Scientist: The target is a ribonuclease P protein component from Gammaproteobacteria, possibly just one domain of it: MTASNPSQALLRRTAGFPRLKRLTKAKDFGRVFANPTRSSDRYFTALSHPNTGNTARLGLTVSRRIARNAVDRNRLKRLVREVFRCQQDLPLLDFVVLANKAAPAAENRVLRDSLQRHFDILVARMD

The starting binder is a nanobody, numbered sequentially rather than by an antibody scheme: EVQLVESGGGLVQAGGSLRLSCVASGINISYNIMAWYRQPPGNERDWVATIYLDLKWYADSVKGRFTVSRDNAKNTLYLQMNSLEPEDTATYYCWDLNNEIWGQGTLVTVSS

Computed backbone of the complex, before any changes:
């Protein structure tokens, strides 16, 4: 009996894990933009709005004027998705996260801390 | 004082085009989340388009016909409206999400 490789198990769970919900419909973005709860710092602007679905969803894009290289944009997108995925028991909110000018040059730890604060604030202000 | 002033509305035949402008004063809109909304007669205000830097989002009803843009040197937001339909008749409003400011609106009437 071979012991499972924790790294391979994590990769398989992550790769085949369909829990991340993406906000892709223009109508859903419009609802968030129309009347958002907002949290912003020099790294990110995060917006939220209640939804009527069954899970929290994330809309995410990074402007080429914030990060020219696709690698840099993908780094920022990955960080946002990771922090979002790690939130426990999110309310039924649609989130939109936009990167700001200071984000590309910041270290991952600083960006994760910023994102965590934004999610905490948006969840707290729901009530 | 901070203001958004829309212009460029008017009467146009179906199939025609108009370009709306929203001139901002007292603020710089280059890095703001800016949007266009419209209110058809007797109806609620509907989202049309949003712009942030080079990122743009459109309502399904206008996608492919309308284009939002911004001229940072003129501190002006634009909405290019092509292939206009009578259902596009509305008062169009400029919105600055960062400052939470509406413009006064400009009326667009599309005749059959």
């Amino acid at each position: 009996m071979t012991a499972s490789n924790p790294s391979q198990a994590l990769l398989r769970r992550t790769a085949g894990f369909p829990r991340l919900k993406r906000l892709t419909k223009a109508k859903d973005f419009g609802r968030v933009f129309a009347n958002p709860t907002r949290s912003s710092d020099r790294y990110f602007t995060a917006l939220s709005h209640p939804n009527t679905g069954n899970t929290a969803r994330l809309g995410l894009t990074v402007s080429r004027r914030i990060a020219r290289n696709a690698v840099d944009r993908n780094r920022l997108k990955r960080l946002v998705r990771e922090v979002f995925r790690c939130q426990q028991d999110l309310p039924l909110l649609d989130f939109v996260v936009l990167a700001n000018k200071a984000a590309p040059a910041a270290e991952n730890r600083v960006l994760r801390d910023s994102l965590q604060r934004h999610f905490d604030i948006l969840v707290a202000r729901m009530d | 004082e901070v203001q958004l002033v829309e212009s460029g509305g008017g009467l146009v035949q179906a199939g025609g085009s108009l370009r709306l402008s929203c001139v901002a004063s007292g603020i710089n809109i280059s890095y703001n989340i800016m949007a266009w909304y419209r209110q058809p007669p007797g109806n609620e205000r509907d989202w049309v388009a949003t712009i942030y830097l080079d990122l743009k989002w459109y309502a399904d009803s206008v996608k492919g016909r309308f284009t939002v843009s911004r001229d940072n040197a003129k501190n002006t937001l634009y909405l290019q409206m092509n292939s206009l339909e009578p259902e596009d008749t509305a008062t169009y409003y400029c919105w600055d999400l960062n400052n939470e400011i509406w413009g006064q609106g400009t009326l667009v009437t599309v005749s059959s």

How does it sit?

Colleague: All the structures and binding effects here are calculated, and only experiments could confirm them. The binder's CDR2 loop lies across target F29, F33, T61, L98 and the S63 to I66 loop. Its framework residues Y37 and W47 meet the helix carrying target G30, F33 and A34, while CDR3 reaches target R38 on a strand.

Scientist: The first trial swaps the binder's Y31->L/D54->K, in CDR1 and CDR2. What happens?

Colleague: Predicted affinity falls sharply, and no reliable pose emerges. Y31 only grazes target K101, whereas D54 hydrogen-bonds to target S63 and rests against R65. A lysine beside that arginine could be repelled, though the paired swaps leave the cause open.

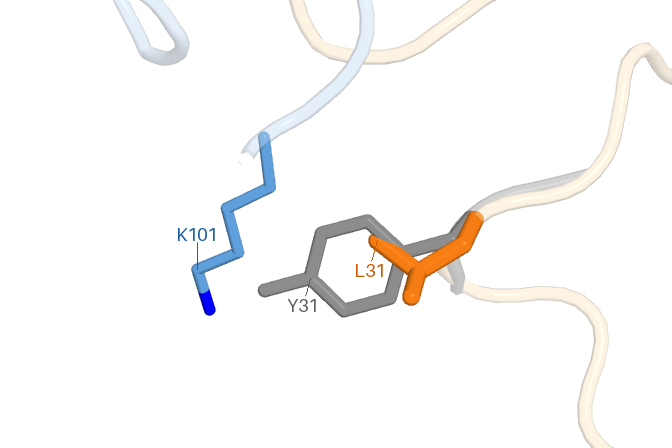
Y31->L laid onto the earlier pose near target K101, with the old side chain gray, the new one orange and the target blue. In every panel, a dashed line is a polar contact in that particular model; a bond that most other predictions lack is treated as absent in the text.

Scientist: What about Y52->H/L55->N, both in CDR2?

Colleague: That is a poorer predicted binder. H52 still touches target L98 but lacks the tyrosine's hydrogen bonds to target N100 and the A99 backbone. N55 trades leucine's packing on target T61 and S63 for a hydrogen bond to T61, which may be too little compensation.

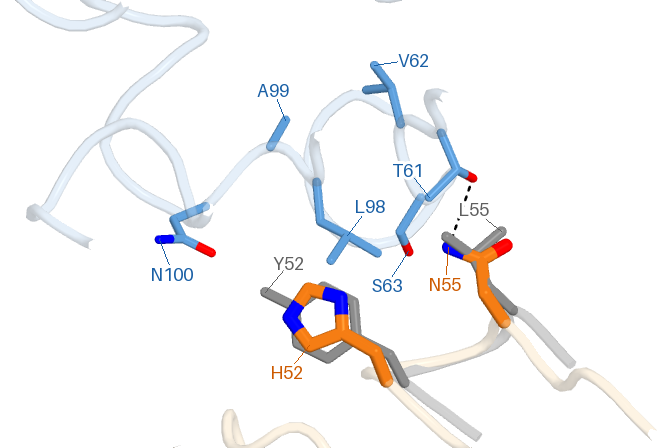
Y52->H/L55->N beside target T61, S63, L98, A99 and N100.

Scientist: And W57->M/L97->S, in CDR2 and CDR3?

Colleague: The pair is predicted to be very harmful. In the incumbent, our best design so far, W57 covers target F29, F33 and L98, while L97 touches target L47 and bonds to R38 through its backbone. The variant has no dependable pose to inspect, but both swaps remove hydrophobic bulk.

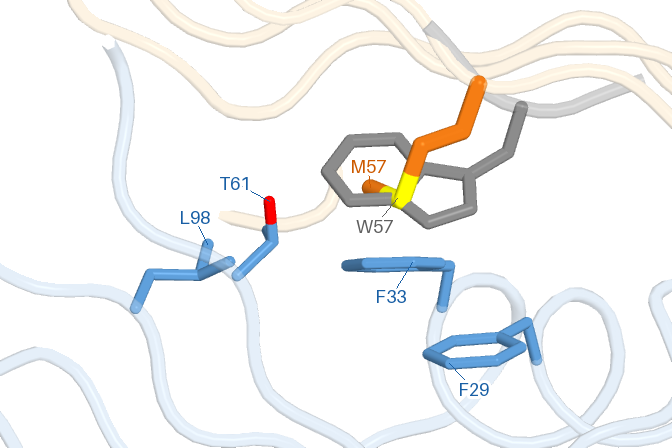
W57->M with target F29, F33, T61 and L98.

Scientist: How does L53->M/W57->I fare, within CDR2?

Colleague: Predicted affinity drops a long way. M53 keeps leucine's contacts with target S63, R65 and I66. I57 touches target F29, G30 and F33 but misses L98. Despite some new packing elsewhere, hydrogen bonds to target S63, N100 and the F33 backbone disappear. Isoleucine probably cannot replace the broad tryptophan ring.

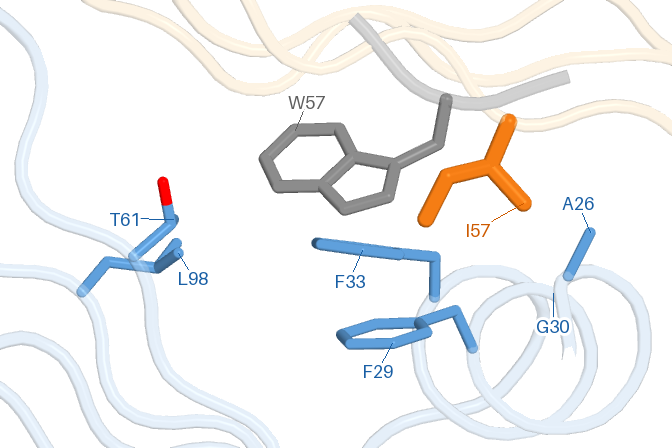
W57->I with target F29, G30, F33 and L98.

Scientist: What does L55->Y/N98->V do, in CDR2 and CDR3?

Colleague: It is predicted to be harmful. Y55 still lies on target T61 and S63, and V98 keeps the backbone bond to target R38. However, binder Y52 loses its bond to target N100, W57 leaves target L98, and binder R70 approaches the like-charged target R65. The larger ring may nudge its neighbours out of place.

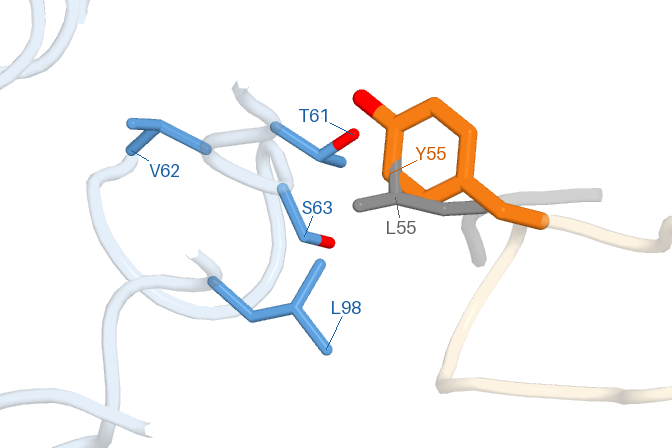
L55->Y near target T61, V62, S63 and L98.

Scientist: Take Y31->D/I33->V/L53->V, spanning CDR1 and CDR2. What is the result?

Colleague: Predicted affinity rises, and this becomes the incumbent. D31 forms a salt bridge with target K101, which tyrosine barely reached, and touches I66. The smaller valines retain their predecessors' partners. Binder Y52 gains packing on target T61 and S63 and a bond to the S63 backbone, while losing its bond to target N100. W57 also leaves target L98. Charge pairing is a plausible benefit, but no swap is isolated.

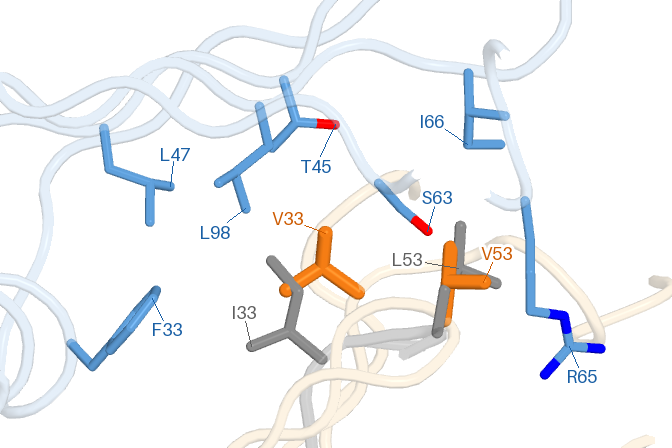
L53->V/I33->V among target F33, S63, R65, I66 and L98.

Scientist: From there, what about T50->V/Y52->V/W95->Q, in CDR2 and CDR3?

Colleague: It is a much poorer predicted binder. V50 stays on target F33, but V52 loses the tyrosine's hydrogen bonds and hardly reaches target L98. Q95 only brushes target R38, where tryptophan lay against both P36 and R38. Binder N98 also loses its backbone bond to R38. Removing both rings probably leaves too much surface uncovered.

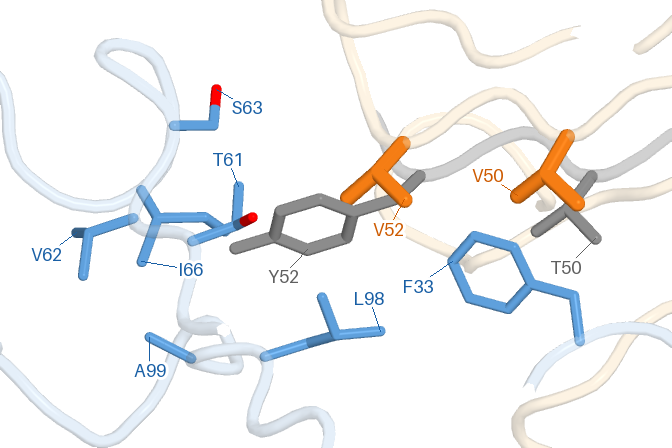
Y52->V/T50->V with target F33, T61, S63, L98 and A99.

Scientist: And D31->T/Y52->R/L97->K, across all three loops?

Colleague: Predicted affinity falls steeply, with no trustworthy pose. The swaps remove the acid that pairs with target K101, the ring on target L98 and the leucine on target L47. They also add positive charge facing an already basic surface, so repulsion is a reasonable guess.

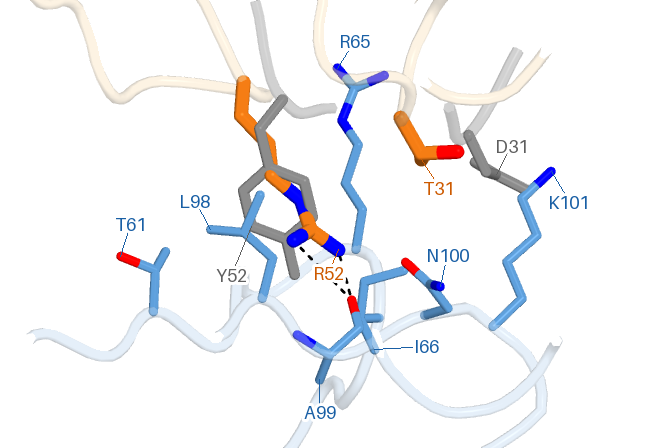
Y52->R/D31->T near target R65, I66, L98 and K101.

Scientist: How about T50->V/N98->D, in CDR2 and CDR3?

Colleague: This is predicted to be harmless, with no clear gain, so the incumbent stays. Valine is about threonine's size and likewise touches target F33. D98 keeps asparagine's hydrogen bond to target T45 and exchanges the backbone bond to R38 for a bond to S40, apparently an even trade.

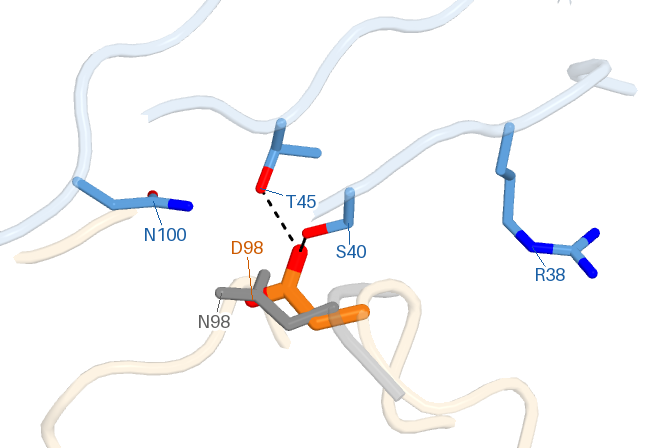
N98->D with target R38, S40 and T45.

Scientist: What comes of T50->S/Y52->F/D54->H, all in CDR2?

Colleague: The combination is predicted to be strongly harmful. S50 still meets target F33, and F52 touches target T61 and L98, but tyrosine's bonds to the S63 and A99 backbones are gone. H54 loses aspartate's bond to S63 and finds no stable partner. Gains elsewhere seem unable to offset those polar losses.

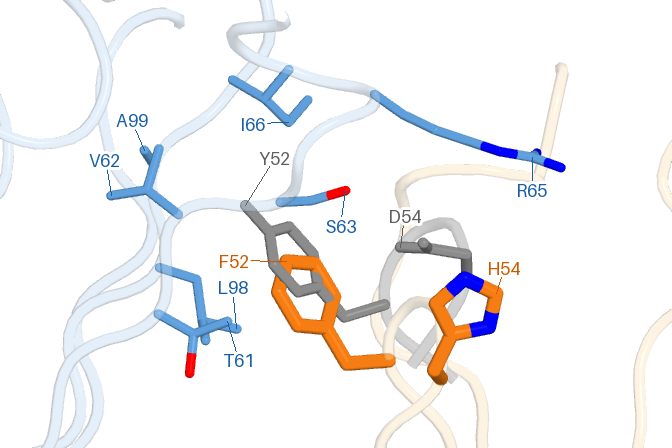
Y52->F/D54->H near target T61, S63, R65, L98 and A99.

Scientist: And V33->T/Y52->F/V53->I, in CDR1 and CDR2?

Colleague: Predicted affinity falls. Binder T33 scarcely reaches target L98, which valine touched, while I53 keeps valine's partners. F52 rests on target L98 and A99 but, lacking a hydroxyl, again makes no hydrogen bonds. CDR3 also loses contact with target P36 and a bond to R38. Both phenylalanine trials suggest that position 52 benefits from a polar group.

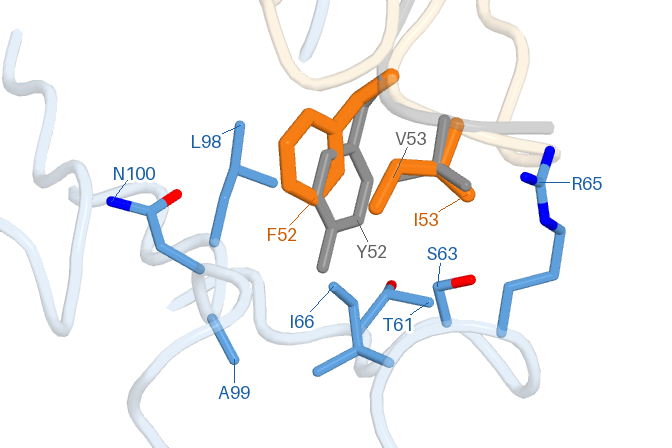
Y52->F/V53->I among target S63, R65, I66, L98 and A99.

Scientist: What happens with Y52->H/E100->N, in CDR2 and CDR3?

Colleague: It is a better predicted binder and takes over as incumbent. H52 gives up tyrosine's bonds to the target backbone but stays on target L98 and hydrogen-bonds to target N100. The binder's own N100 rests on target R38 without glutamate's salt bridge. W57 regains target L98, L55 touches S63 and Y37 bonds to the A34 backbone, though binder V33 and N98 lose contacts.

Scientist: Why does histidine fare differently from the earlier trial?

Colleague: There it comes with N55, in a different background, and makes no bond to target N100. Its value may depend on its neighbours, or the swap at binder position 100 may supply the gain.

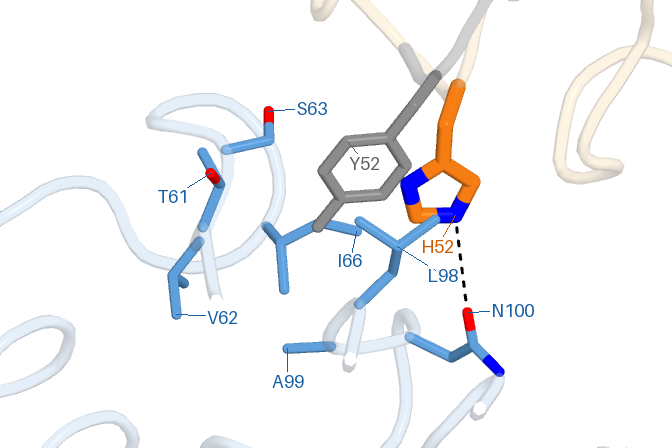
Y52->H with target T61, S63, L98, A99 and N100.

Scientist: What about N28->D/N32->L, in CDR1?

Colleague: The pair is predicted to be helpful, and both swaps are carried forward. Neither position has a steady target contact before or after, so contacts do not explain it. Loop shape or long-range attraction to the basic target might contribute.

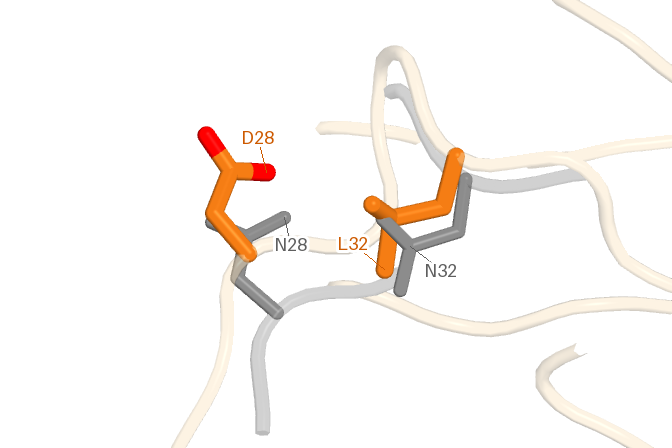
N28->D/N32->L, with no target residue close enough to draw.

Scientist: How does T50->I/L97->I/N100->Y turn out, in CDR2 and CDR3?

Colleague: Predicted affinity falls heavily. I50 still touches target F33, and Y100 still touches target R38. I97 keeps leucine's contacts with R38 but loses target L47, and binder W95 comes off R38. These modest changes hardly explain so large a drop, although altered branching and extra bulk could spoil the fit.

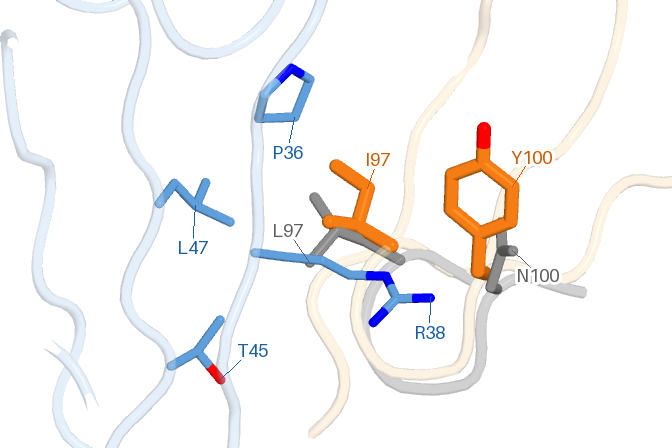
L97->I/N100->Y near target P36, R38, T45 and L47.

Scientist: And D31->G/L55->D, in CDR1 and CDR2?

Colleague: Predicted affinity is essentially unchanged, and the incumbent stands. G31 loses aspartate's contact with target K101, and D55 only skims target T61 and S63, where leucine sat closely. Meanwhile binder D54 exchanges its bond to S63 for a salt bridge with target R65, perhaps balancing those losses.

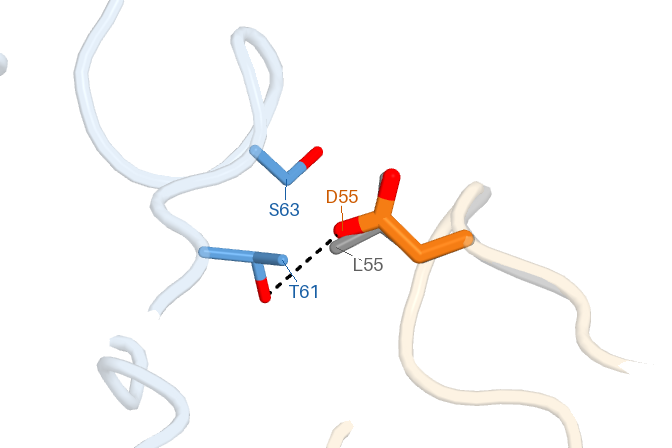
L55->D beside target T61 and S63.

Scientist: What is the outcome of V53->Y/W95->S, in CDR2 and CDR3?

Colleague: Predicted affinity rises, giving a new incumbent. Y53 keeps valine's contacts with target S63, R65 and I66, reaches target N100 and hydrogen-bonds to the K101 backbone. S95 gives up tryptophan's packing on target P36 and R38. Binder L97 shifts its packing from target R38 and L47 to F33, V33 regains target L98, and Y37 loses its bond to A34. Tyrosine's longer reach is the likelier benefit, though it is not tested alone.

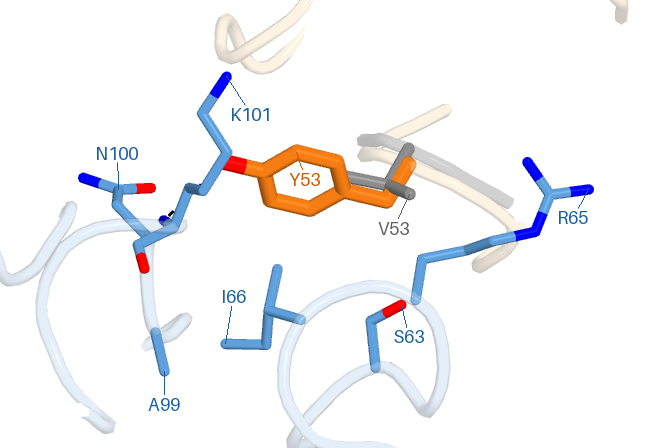
V53->Y with target S63, R65, I66, N100 and K101.

Scientist: What about W57->M/L97->D, in CDR2 and CDR3?

Colleague: That makes a far poorer predicted binder. M57 touches target F29 and F33 but not L98. D97 retains the backbone bond to target R38 while losing leucine's contact with F33, and binder N100 leaves R38. Thinner coverage of the hydrophobic patch probably contributes.

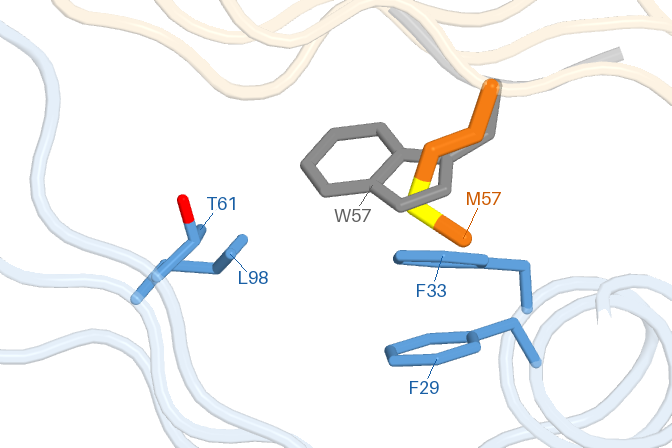
W57->M against target F29, F33, T61 and L98.

Scientist: Which design is best overall?

Colleague: The incumbent carrying N28->D/Y31->D/N32->L/I33->V/Y52->H/L53->Y/W95->S/E100->N. It is a far better predicted binder than the start, with a confidently modelled interface: EVQLVESGGGLVQAGGSLRLSCVASGIDISDLVMAWYRQPPGNERDWVATIHYDLKWYADSVKGRFTVSRDNAKNTLYLQMNSLEPEDTATYYCSDLNNNIWGQGTLVTVSS

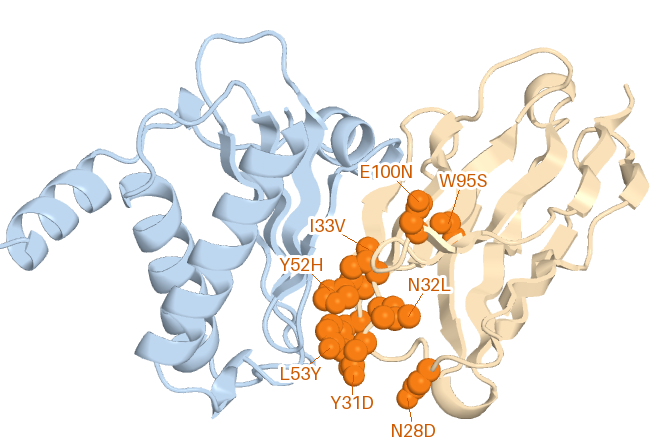
The final complex, with the target pale blue, the binder pale orange and side chains that differ from the start as orange spheres.

Scientist: So what does this target want from a binder?

Colleague: The predictions favor hydrophobic cover for target F29, F33 and L98, supplied by binder W57, L97 and V33, with Y37 and W47 against the helix. Every trial replacing W57 or L97 fares much worse, though always alongside other swaps. In CDR2, they favor a hydrogen-bonding ring at 52, tyrosine at 53 reaching the target K101 backbone, and aspartate at 54 beside target S63 and R65. Binder D31 suits target K101 but appears replaceable, and the best design does without W95 or the E100 salt bridge. The combinations to avoid, on these predictions, add positive charge near the basic target, strip hydrogen bonding from binder positions 52 and 54, or shrink the cover over the hydrophobic patch.